Biochemist: The target is a LysR family transcriptional regulator from Gammaproteobacteria, possibly a single domain of it: MKTDLNDLYYFVKVVQHGGFASASREIDIPKSKLSRRILLLEERLGVRLINRNTRQFDVTELGREYYHQCQNMILGAEAAQQVIERNQAEPCGAV

The starting nanobody, numbered sequentially, is: QVQLVESGGGSVQPGGSLRLSCVVSGYTFSDLYVGWFRQVPGKGLEWVSGILPSSGSTYYADSVKGRFTISQDNAKNTVYLQMNSLKPEDTAMYYCAALSFYSRGSLFDNYWGKGTQVTVSS

This is the structural model for those sequences.
Amino acid sequence: MKTDLNDLYYFVKVVQHGGFASASREIDIPKSKLSRRILLLEERLGVRLINRNTRQFDVTELGREYYHQCQNMILGAEAAQQVIERNQAEPCGAV
Amino acid sequence: QVQLVESGGGSVQPGGSLRLSCVVSGYTFSDLYVGWFRQVPGKGLEWVSGILPSSGSTYYADSVKGRFTISQDNAKNTVYLQMNSLKPEDTAMYYCAALSFYSRGSLFDNYWGKGTQVTVSS
Repeated sequence: MKTDLNDLYYFVKVVQHGGFASASREIDIPKSKLSRRILLLEERLGVRLINRNTRQFDVTELGREYYHQCQNMILGAEAAQQVIERNQAEPCGAV
Repeated sequence: QVQLVESGGGSVQPGGSLRLSCVVSGYTFSDLYVGWFRQVPGKGLEWVSGILPSSGSTYYADSVKGRFTISQDNAKNTVYLQMNSLKPEDTAMYYCAALSFYSRGSLFDNYWGKGTQVTVSS
């Protein structure tokens, strides 16, 4: 299995924030990269998660189901990231 | 070099139990987020459960809550998945995976074991 878990993270954030532009701003990843990585994820899964043929941001039915599957994993990963970043950057107490 | 080695897979009848193990080496265990994914042939990858060794916090997919329990033994750098009340739908290749985090942005490295097969059939 050669799935990059960053692609699941990107997908969850795009759905969570309701679009590529808003997700790009929130997680500081270029919009073009988000779009390309999610396209590659869709190819690997053999399904469409996001409908690109509309003017409005639209998630497919399968996309909503996959988002639900991934949410708890991403919540855990975000919690882990906060703990690890705090320890690596600086144990900052009352400075 | 981060390595993850799974064990404990096998065949079991519906209602049975299995315990998977994942031994982690080559990284500070408490700095990882470790979990299990599974894949049924012809289907996408499904996240199953995760544990943060630094805090002991655990997370589960809805499909396995109440039946599966993730745990750890920090002295052995090992994560366990206790799988009870197994169903044919749980048949899959189970992969241990770990995330390590960079200090810049939201990117992370991800590491995979080779997988261990779980088969639930009568």

Structural biologist: Every structure and outcome here is computed, and none is measured in an assay.

Biochemist: L99F, S103D and L107I together, all in CDR3, would impair recognition of the target. True?

Structural biologist: True, predicted recognition is impaired. In the parent sequence, Leu99 rests against target Leu5, Leu107 grazes target Asn6, and Ser103 has no stable partner. The candidate cannot be placed confidently, so contacts don't reveal which mutation matters.

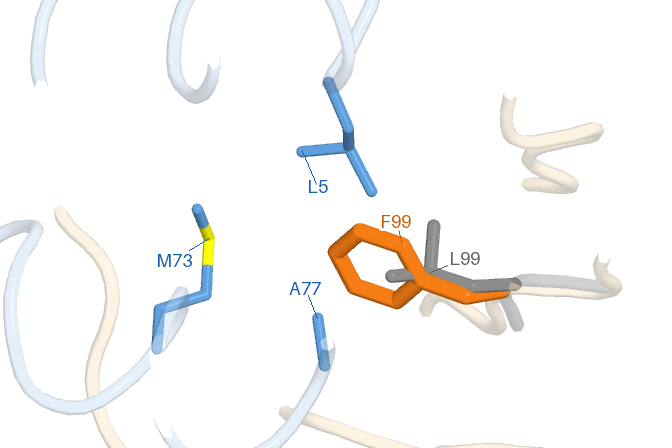
L99F near target Leu5, Met73 and Ala77, with the old side chain gray, the new one orange and target residues blue. Throughout, dashed lines are the polar contacts of just the one model drawn; a bond that most other predictions lack is treated as absent in the text.

Biochemist: What's the effect of F101T, in CDR3, on binding?

Structural biologist: Negative, in the prediction. The Phe101 ring lies across the target helix at Ala77, Ala80, Gln81 and Ile84. Threonine keeps only Ile84, and binder Phe108 also loses target Leu5. A short, polar side chain probably leaves too much of this largely nonpolar patch uncovered.

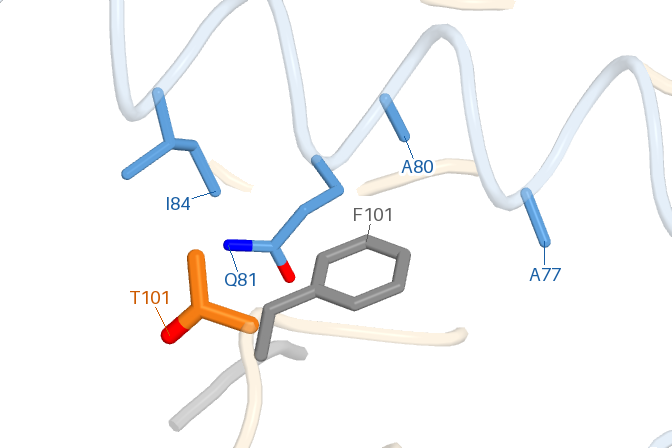
F101T beside target Ala77, Ala80, Gln81 and Ile84.

Biochemist: True or false: with A97M, at the base of CDR3, the nanobody no longer binds as well as the parent sequence.

Structural biologist: True, it is predicted to bind less well. Ala97 only brushes target Leu5, whereas methionine packs against it. That added contact doesn't explain the loss, though the longer side chain may crowd its neighbours.

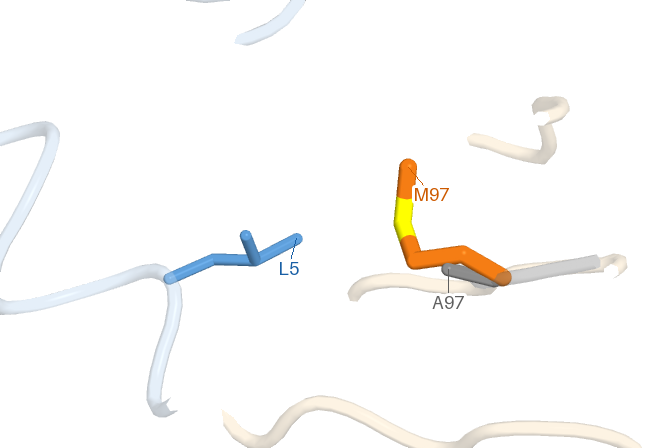
A97M beside target Leu5.

Biochemist: Imagine a candidate with Y33F in CDR1, plus Y102P and L107K in CDR3. How would its affinity compare?

Structural biologist: Higher predicted affinity, so it becomes the parent sequence. Phe33 covers target Gly76, Ala77 and Ala80 as tyrosine does, without bringing a hydroxyl to that nonpolar surface. Pro102 gives up faint contacts with target Glu85 and Gln88. Lys107 goes beyond leucine's light touch, making a backbone hydrogen bond with target Asn6, packing against Tyr9 and hydrogen bonding to Gln81.

Elsewhere, binder Phe108 gains target Ala77, while binder Asn110 loses its hydrogen bond to target Asp4. The mutations arrive together, so none gets individual credit.

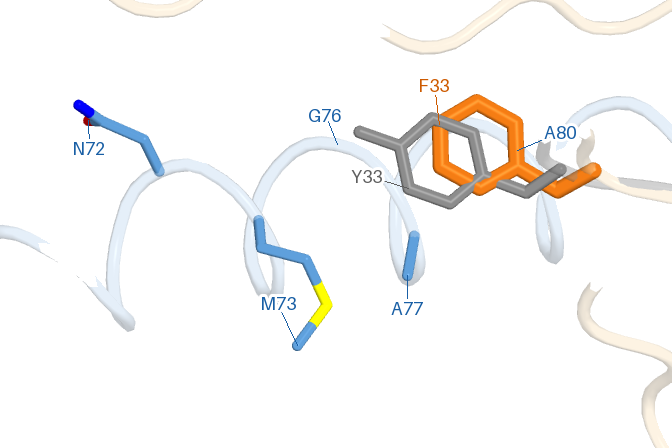
Y33F near target Met73, Gly76, Ala77 and Ala80.

Biochemist: Does F108D, in CDR3, cost us anything in binding?

Structural biologist: Yes, the predicted loss is large, with no reliable pose. Phe108 nestles among target Leu5, Asn6, Tyr9, Ile74 and Ala77, and makes a backbone hydrogen bond with Asn6. Aspartate probably both underfills this mostly hydrophobic site and brings a charge that is costly to bury.

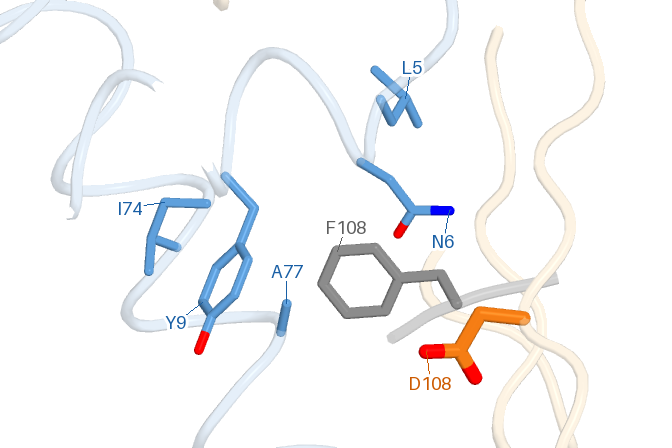
F108D among target Leu5, Asn6, Tyr9, Ile74 and Ala77.

Biochemist: Up, down or flat: how does binding respond to L52V in CDR2, with F101N and S106D in CDR3?

Structural biologist: Down, by the prediction. Leu52 contacts target Ala80, Val83 and Ile84, while the shorter valine meets Gly76 and Ala80. Asn101 keeps target Ile84 and hydrogen bonds to Gln88, but loses the ring's contacts with Ala77 and Gln81. Where Ser106 only grazes target Asn6, aspartate packs against it, hydrogen bonds to Tyr10 and forms salt bridges with Lys33 and Arg37, though it also approaches the like charge of Asp4.

These new polar contacts bring no net gain. Losing the ring at 101 may contribute, as F101T suggests.

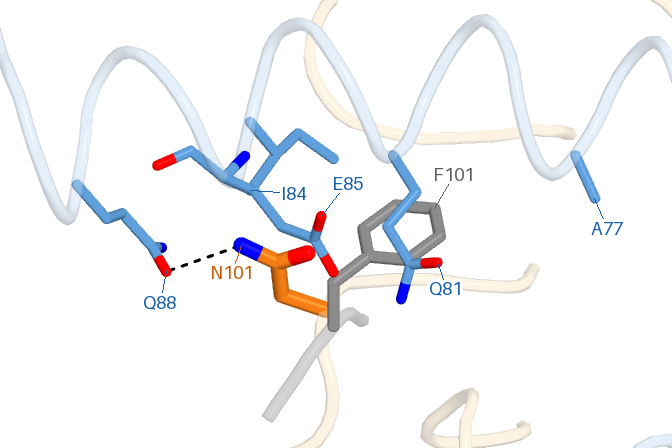
F101N near target Ala77, Gln81, Ile84 and Gln88.

Biochemist: N110I, in CDR3, would impair recognition. True?

Structural biologist: True, predicted recognition is severely impaired, and the pose becomes uncertain. Asn110 both packs against target Leu5 and hydrogen bonds to its backbone. Isoleucine's side chain cannot make that bond, which may help hold the target's N-terminal segment in place.

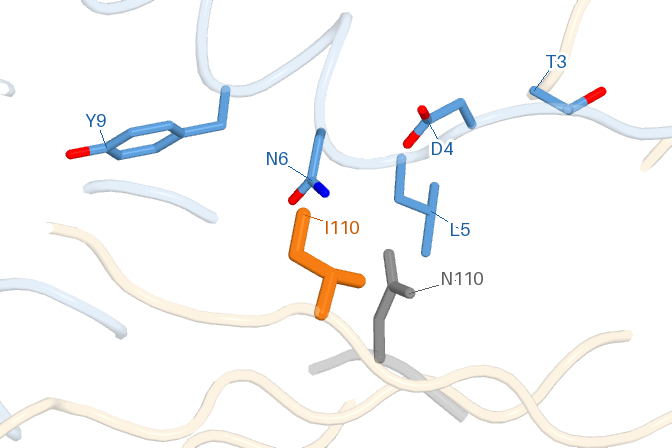
N110I near target Thr3, Asp4, Leu5 and Asn6.

Biochemist: What does F33N, in CDR1, do to binding?

Structural biologist: Negative, and strongly so in the prediction, which finds no convincing pose. Target Gly76, Ala77 and Ala80 are small enough to let the Phe33 ring lie close to the helix. A small polar amide is probably poor cover for that surface.

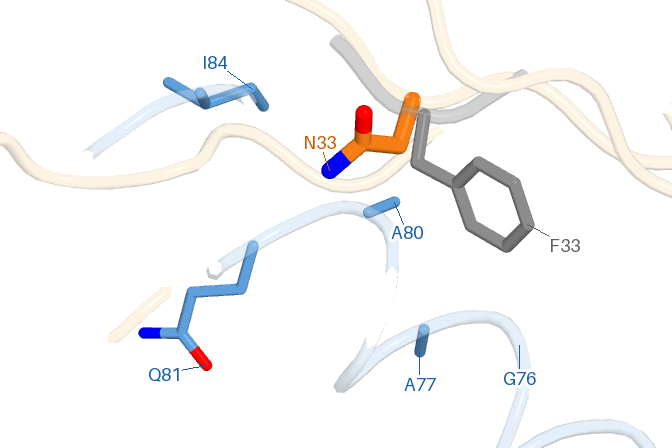
F33N laid onto the parent sequence's pose, near target Gly76, Ala77 and Ala80.

Biochemist: True or false: with L52I, in CDR2, the nanobody binds less well than the parent sequence.

Structural biologist: False, it is predicted to bind better, and this candidate is the new parent sequence. Leucine contacts target Ala80, Val83 and Ile84, whereas isoleucine settles on Ala79 and Ala80. The two are equal in size and both hydrophobic, so the gain presumably reflects how their shapes fit the helix.

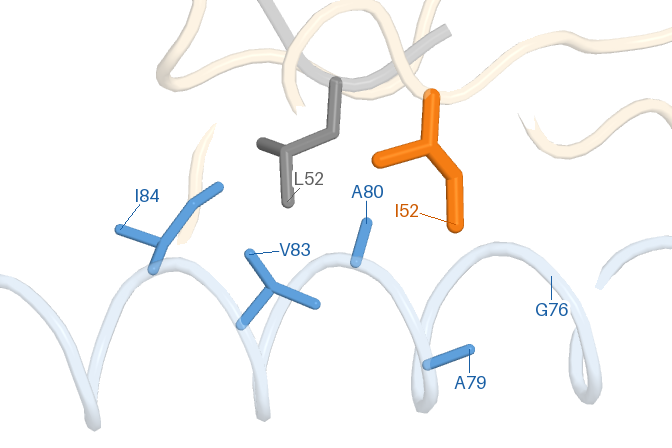
L52I near target Ala79, Ala80, Val83 and Ile84.

Biochemist: Suppose the only difference is D31E, in CDR1. How would affinity compare?

Structural biologist: Predicted affinity is roughly unchanged, and the parent sequence stays. Asp31 leans on target Ile84, while glutamate only skims Ile84 and Gln88. Binder Trp112 also gains a hydrogen bond to the backbone of target Thr3. Position 31 seems to accept either acid.

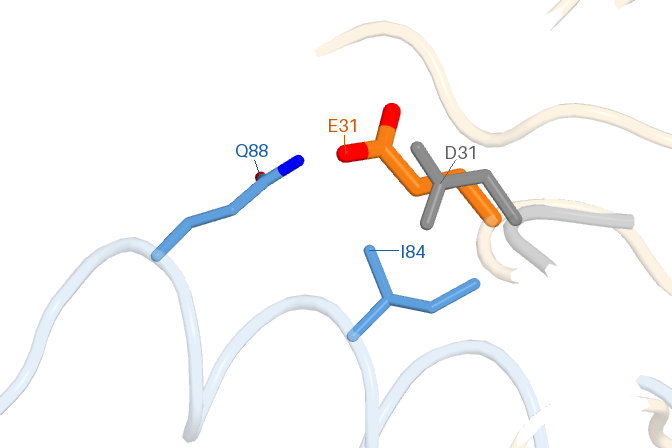
D31E near target Ile84 and Gln88.

Biochemist: Is there a cost to combining L32Q and F33V in CDR1 with F101Y in CDR3?

Structural biologist: Yes, a heavy predicted loss, with no trustworthy pose. Leu32 hardly reaches target Ile84, but the rings at 33 and 101 together cover the target helix from Gly76 to Ile84. Valine removes one ring and tyrosine adds a hydroxyl to the other. Either could matter, as could the polar Gln32.

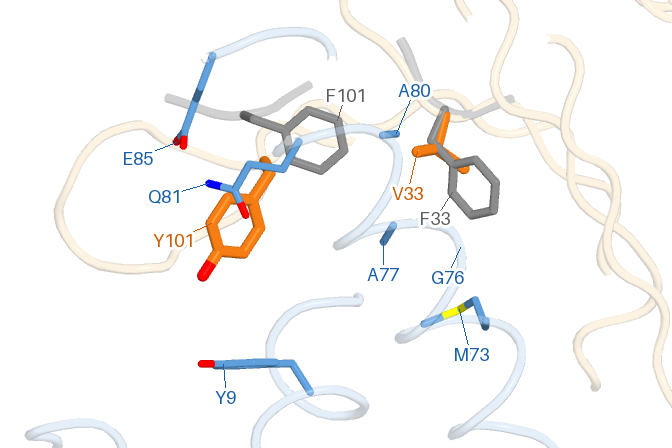
F101Y and F33V laid onto the parent sequence's pose, near target Gly76, Ala77, Ala80 and Gln81.

Biochemist: Does S30Q, in CDR1, send binding up, down or flat?

Structural biologist: Flat, as predicted, so it isn't carried forward. Serine and glutamine both make only glancing contact with target Ile84, suggesting that this position lies at the fringe of the interface.

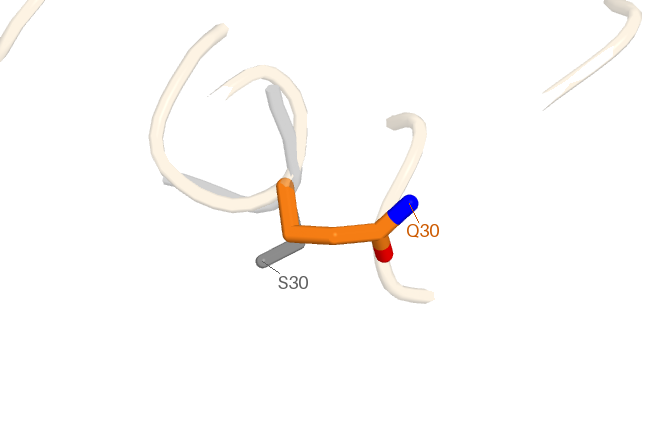
S30Q, with no target residue close enough to be drawn.

Biochemist: D31G and L32W in CDR1, with F108L in CDR3, would impair recognition. True?

Structural biologist: True, predicted recognition suffers greatly. Gly31 has only faint contacts in place of aspartate's packing on target Ile84, and Trp32 trades a graze of Ile84 for one of Ala80. Leu108 keeps target Leu5 and the backbone bond with Asn6, but loses Tyr9, Ile74 and Ala77. The binder's rings at 33 and 101 also slip off target Ala80. An underfilled site at 108 is a plausible cause, though this candidate doesn't isolate it.

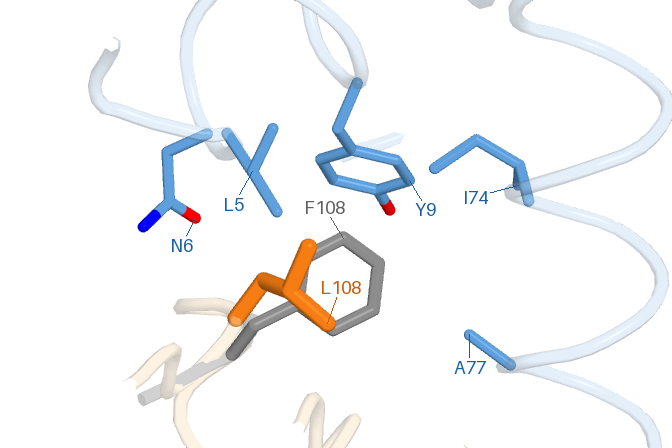
F108L among target Leu5, Asn6, Tyr9, Ile74 and Ala77.

Biochemist: And the effect of F108I alone?

Structural biologist: Negative, with a large predicted drop. Isoleucine retains the backbone bond with target Asn6 but none of the ring's packing. Next door, binder Lys107 loses its hold on target Asn6, Tyr9 and Gln81. Hydrophobicity alone appears insufficient here, and the ring may also support the surrounding loop.

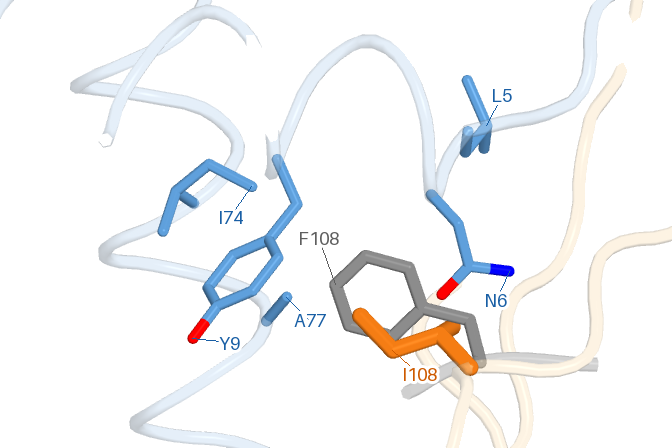
F108I among target Leu5, Asn6, Tyr9, Ile74 and Ala77.

Biochemist: True or false: F33L, in CDR1, leaves the nanobody binding less well than the parent sequence.

Structural biologist: True, it is expected to bind far less well. Leucine keeps target Ala77 but loses Gly76 and Ala80. Together with the asparagine and valine candidates, this suggests that the shallow surface needs a broad, flat ring.

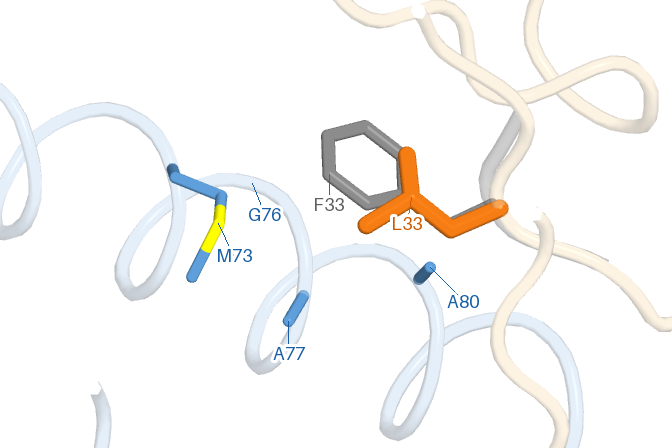
F33L near target Gly76, Ala77 and Ala80.

Biochemist: Picture a candidate with L99F, F101M and N110G, all in CDR3. How would its affinity compare?

Structural biologist: Much lower predicted affinity. Phe99 extends beyond target Leu5 to Met73 and Ala77. Met101 keeps target Ala77 and Gln81 and adds Glu78, but loses Ala80 and Ile84. Gly110 gives up the hydrogen bond and packing at target Leu5, merely brushing Lys2. Binder Lys107 loses its contacts too. Earlier single mutations make 101 and 110 likely contributors, but their shares can't be separated.

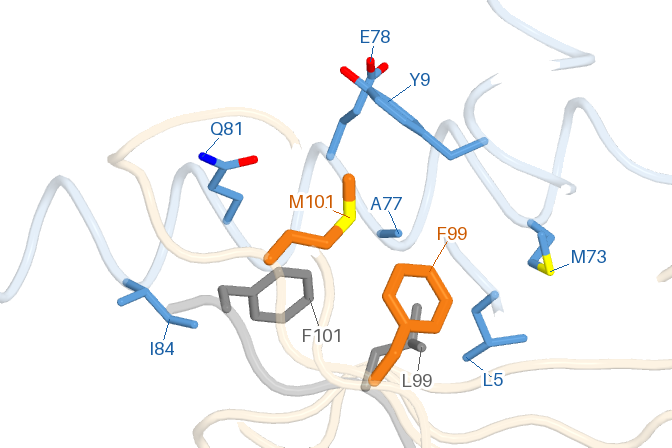
F101M and L99F near target Leu5, Met73, Ala77, Glu78 and Gln81.

Biochemist: Do S30F, I52L and L99F, one in each CDR, cost us any binding?

Structural biologist: Yes, the computed loss is large. Phe30 lacks even serine's slight touch on target Ile84. Leu52 contacts target Ala79 and Ala80 as isoleucine does, although it reverses an earlier gain. Phe99 again adds target Met73 and Ala77 to Leu5, while binder Phe108 loses Ala77. The two rings may compete for space, but L99F never appears alone.

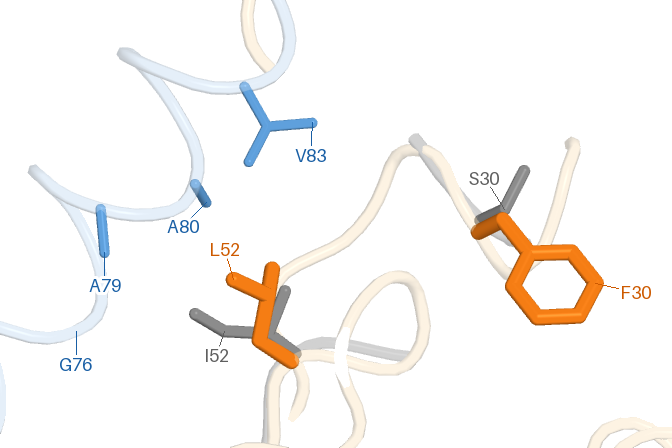
I52L and S30F, with target Gly76, Ala79, Ala80 and Val83.

Biochemist: Up, down or flat for K107R, in CDR3?

Structural biologist: Flat in the prediction, so lysine stays. Arginine preserves the backbone bond with target Asn6, the packing against Tyr9 and the hydrogen bond to Gln81. Both residues offer a long stem and a hydrogen-bonding tip, which probably makes them interchangeable.

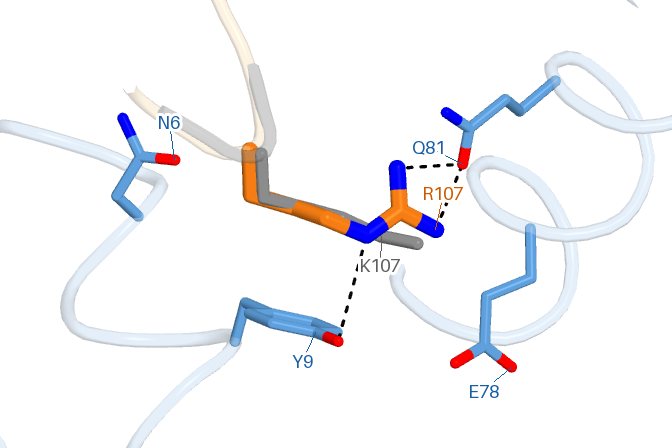
K107R near target Asn6, Tyr9 and Gln81.

Biochemist: Which design comes out best overall?

Structural biologist: The one carrying Y33F, L52I, Y102P and L107K. It is predicted to bind far better than the starting nanobody, although its modelled interface is only moderately confident.

Its sequence is: QVQLVESGGGSVQPGGSLRLSCVVSGYTFSDLFVGWFRQVPGKGLEWVSGIIPSSGSTYYADSVKGRFTISQDNAKNTVYLQMNSLKPEDTAMYYCAALSFPSRGSKFDNYWGKGTQVTVSS

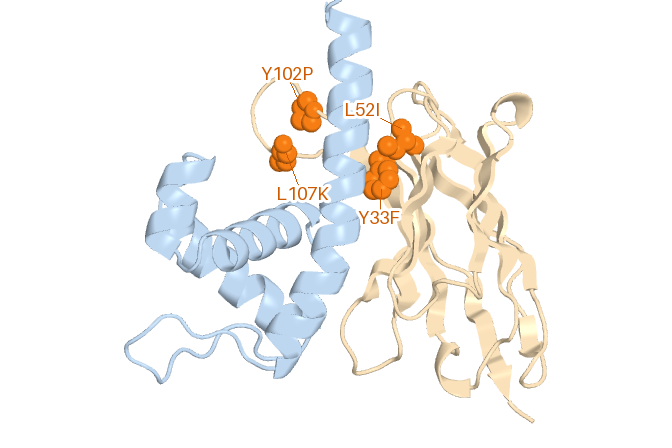
The final complex, with the target pale blue, the binder pale orange and side chains that differ from the start as orange spheres.

Biochemist: What does this target want from a binder?

Structural biologist: The predictions favor flat rings on its nonpolar helical surfaces: binder Phe33 over target Gly76, Ala77 and Ala80, binder Phe101 from target Ala77 to Ile84, and binder Phe108 among target Leu5, Tyr9 and Ile74. They prefer isoleucine at binder position 52, asparagine at 110 to hydrogen bond with the backbone of target Leu5, and lysine or arginine at 107. Binder framework residues Phe37, Trp47 and Trp112 add packing around target Leu5 and Met73, though none is varied here.

Binder positions 30 and 31 tolerate modest polar substitutions. The predictions argue against replacing the key rings with polar or aliphatic side chains, removing the amide at 110, or adding bulk at 97 and possibly 99, even when that bulk makes new contacts.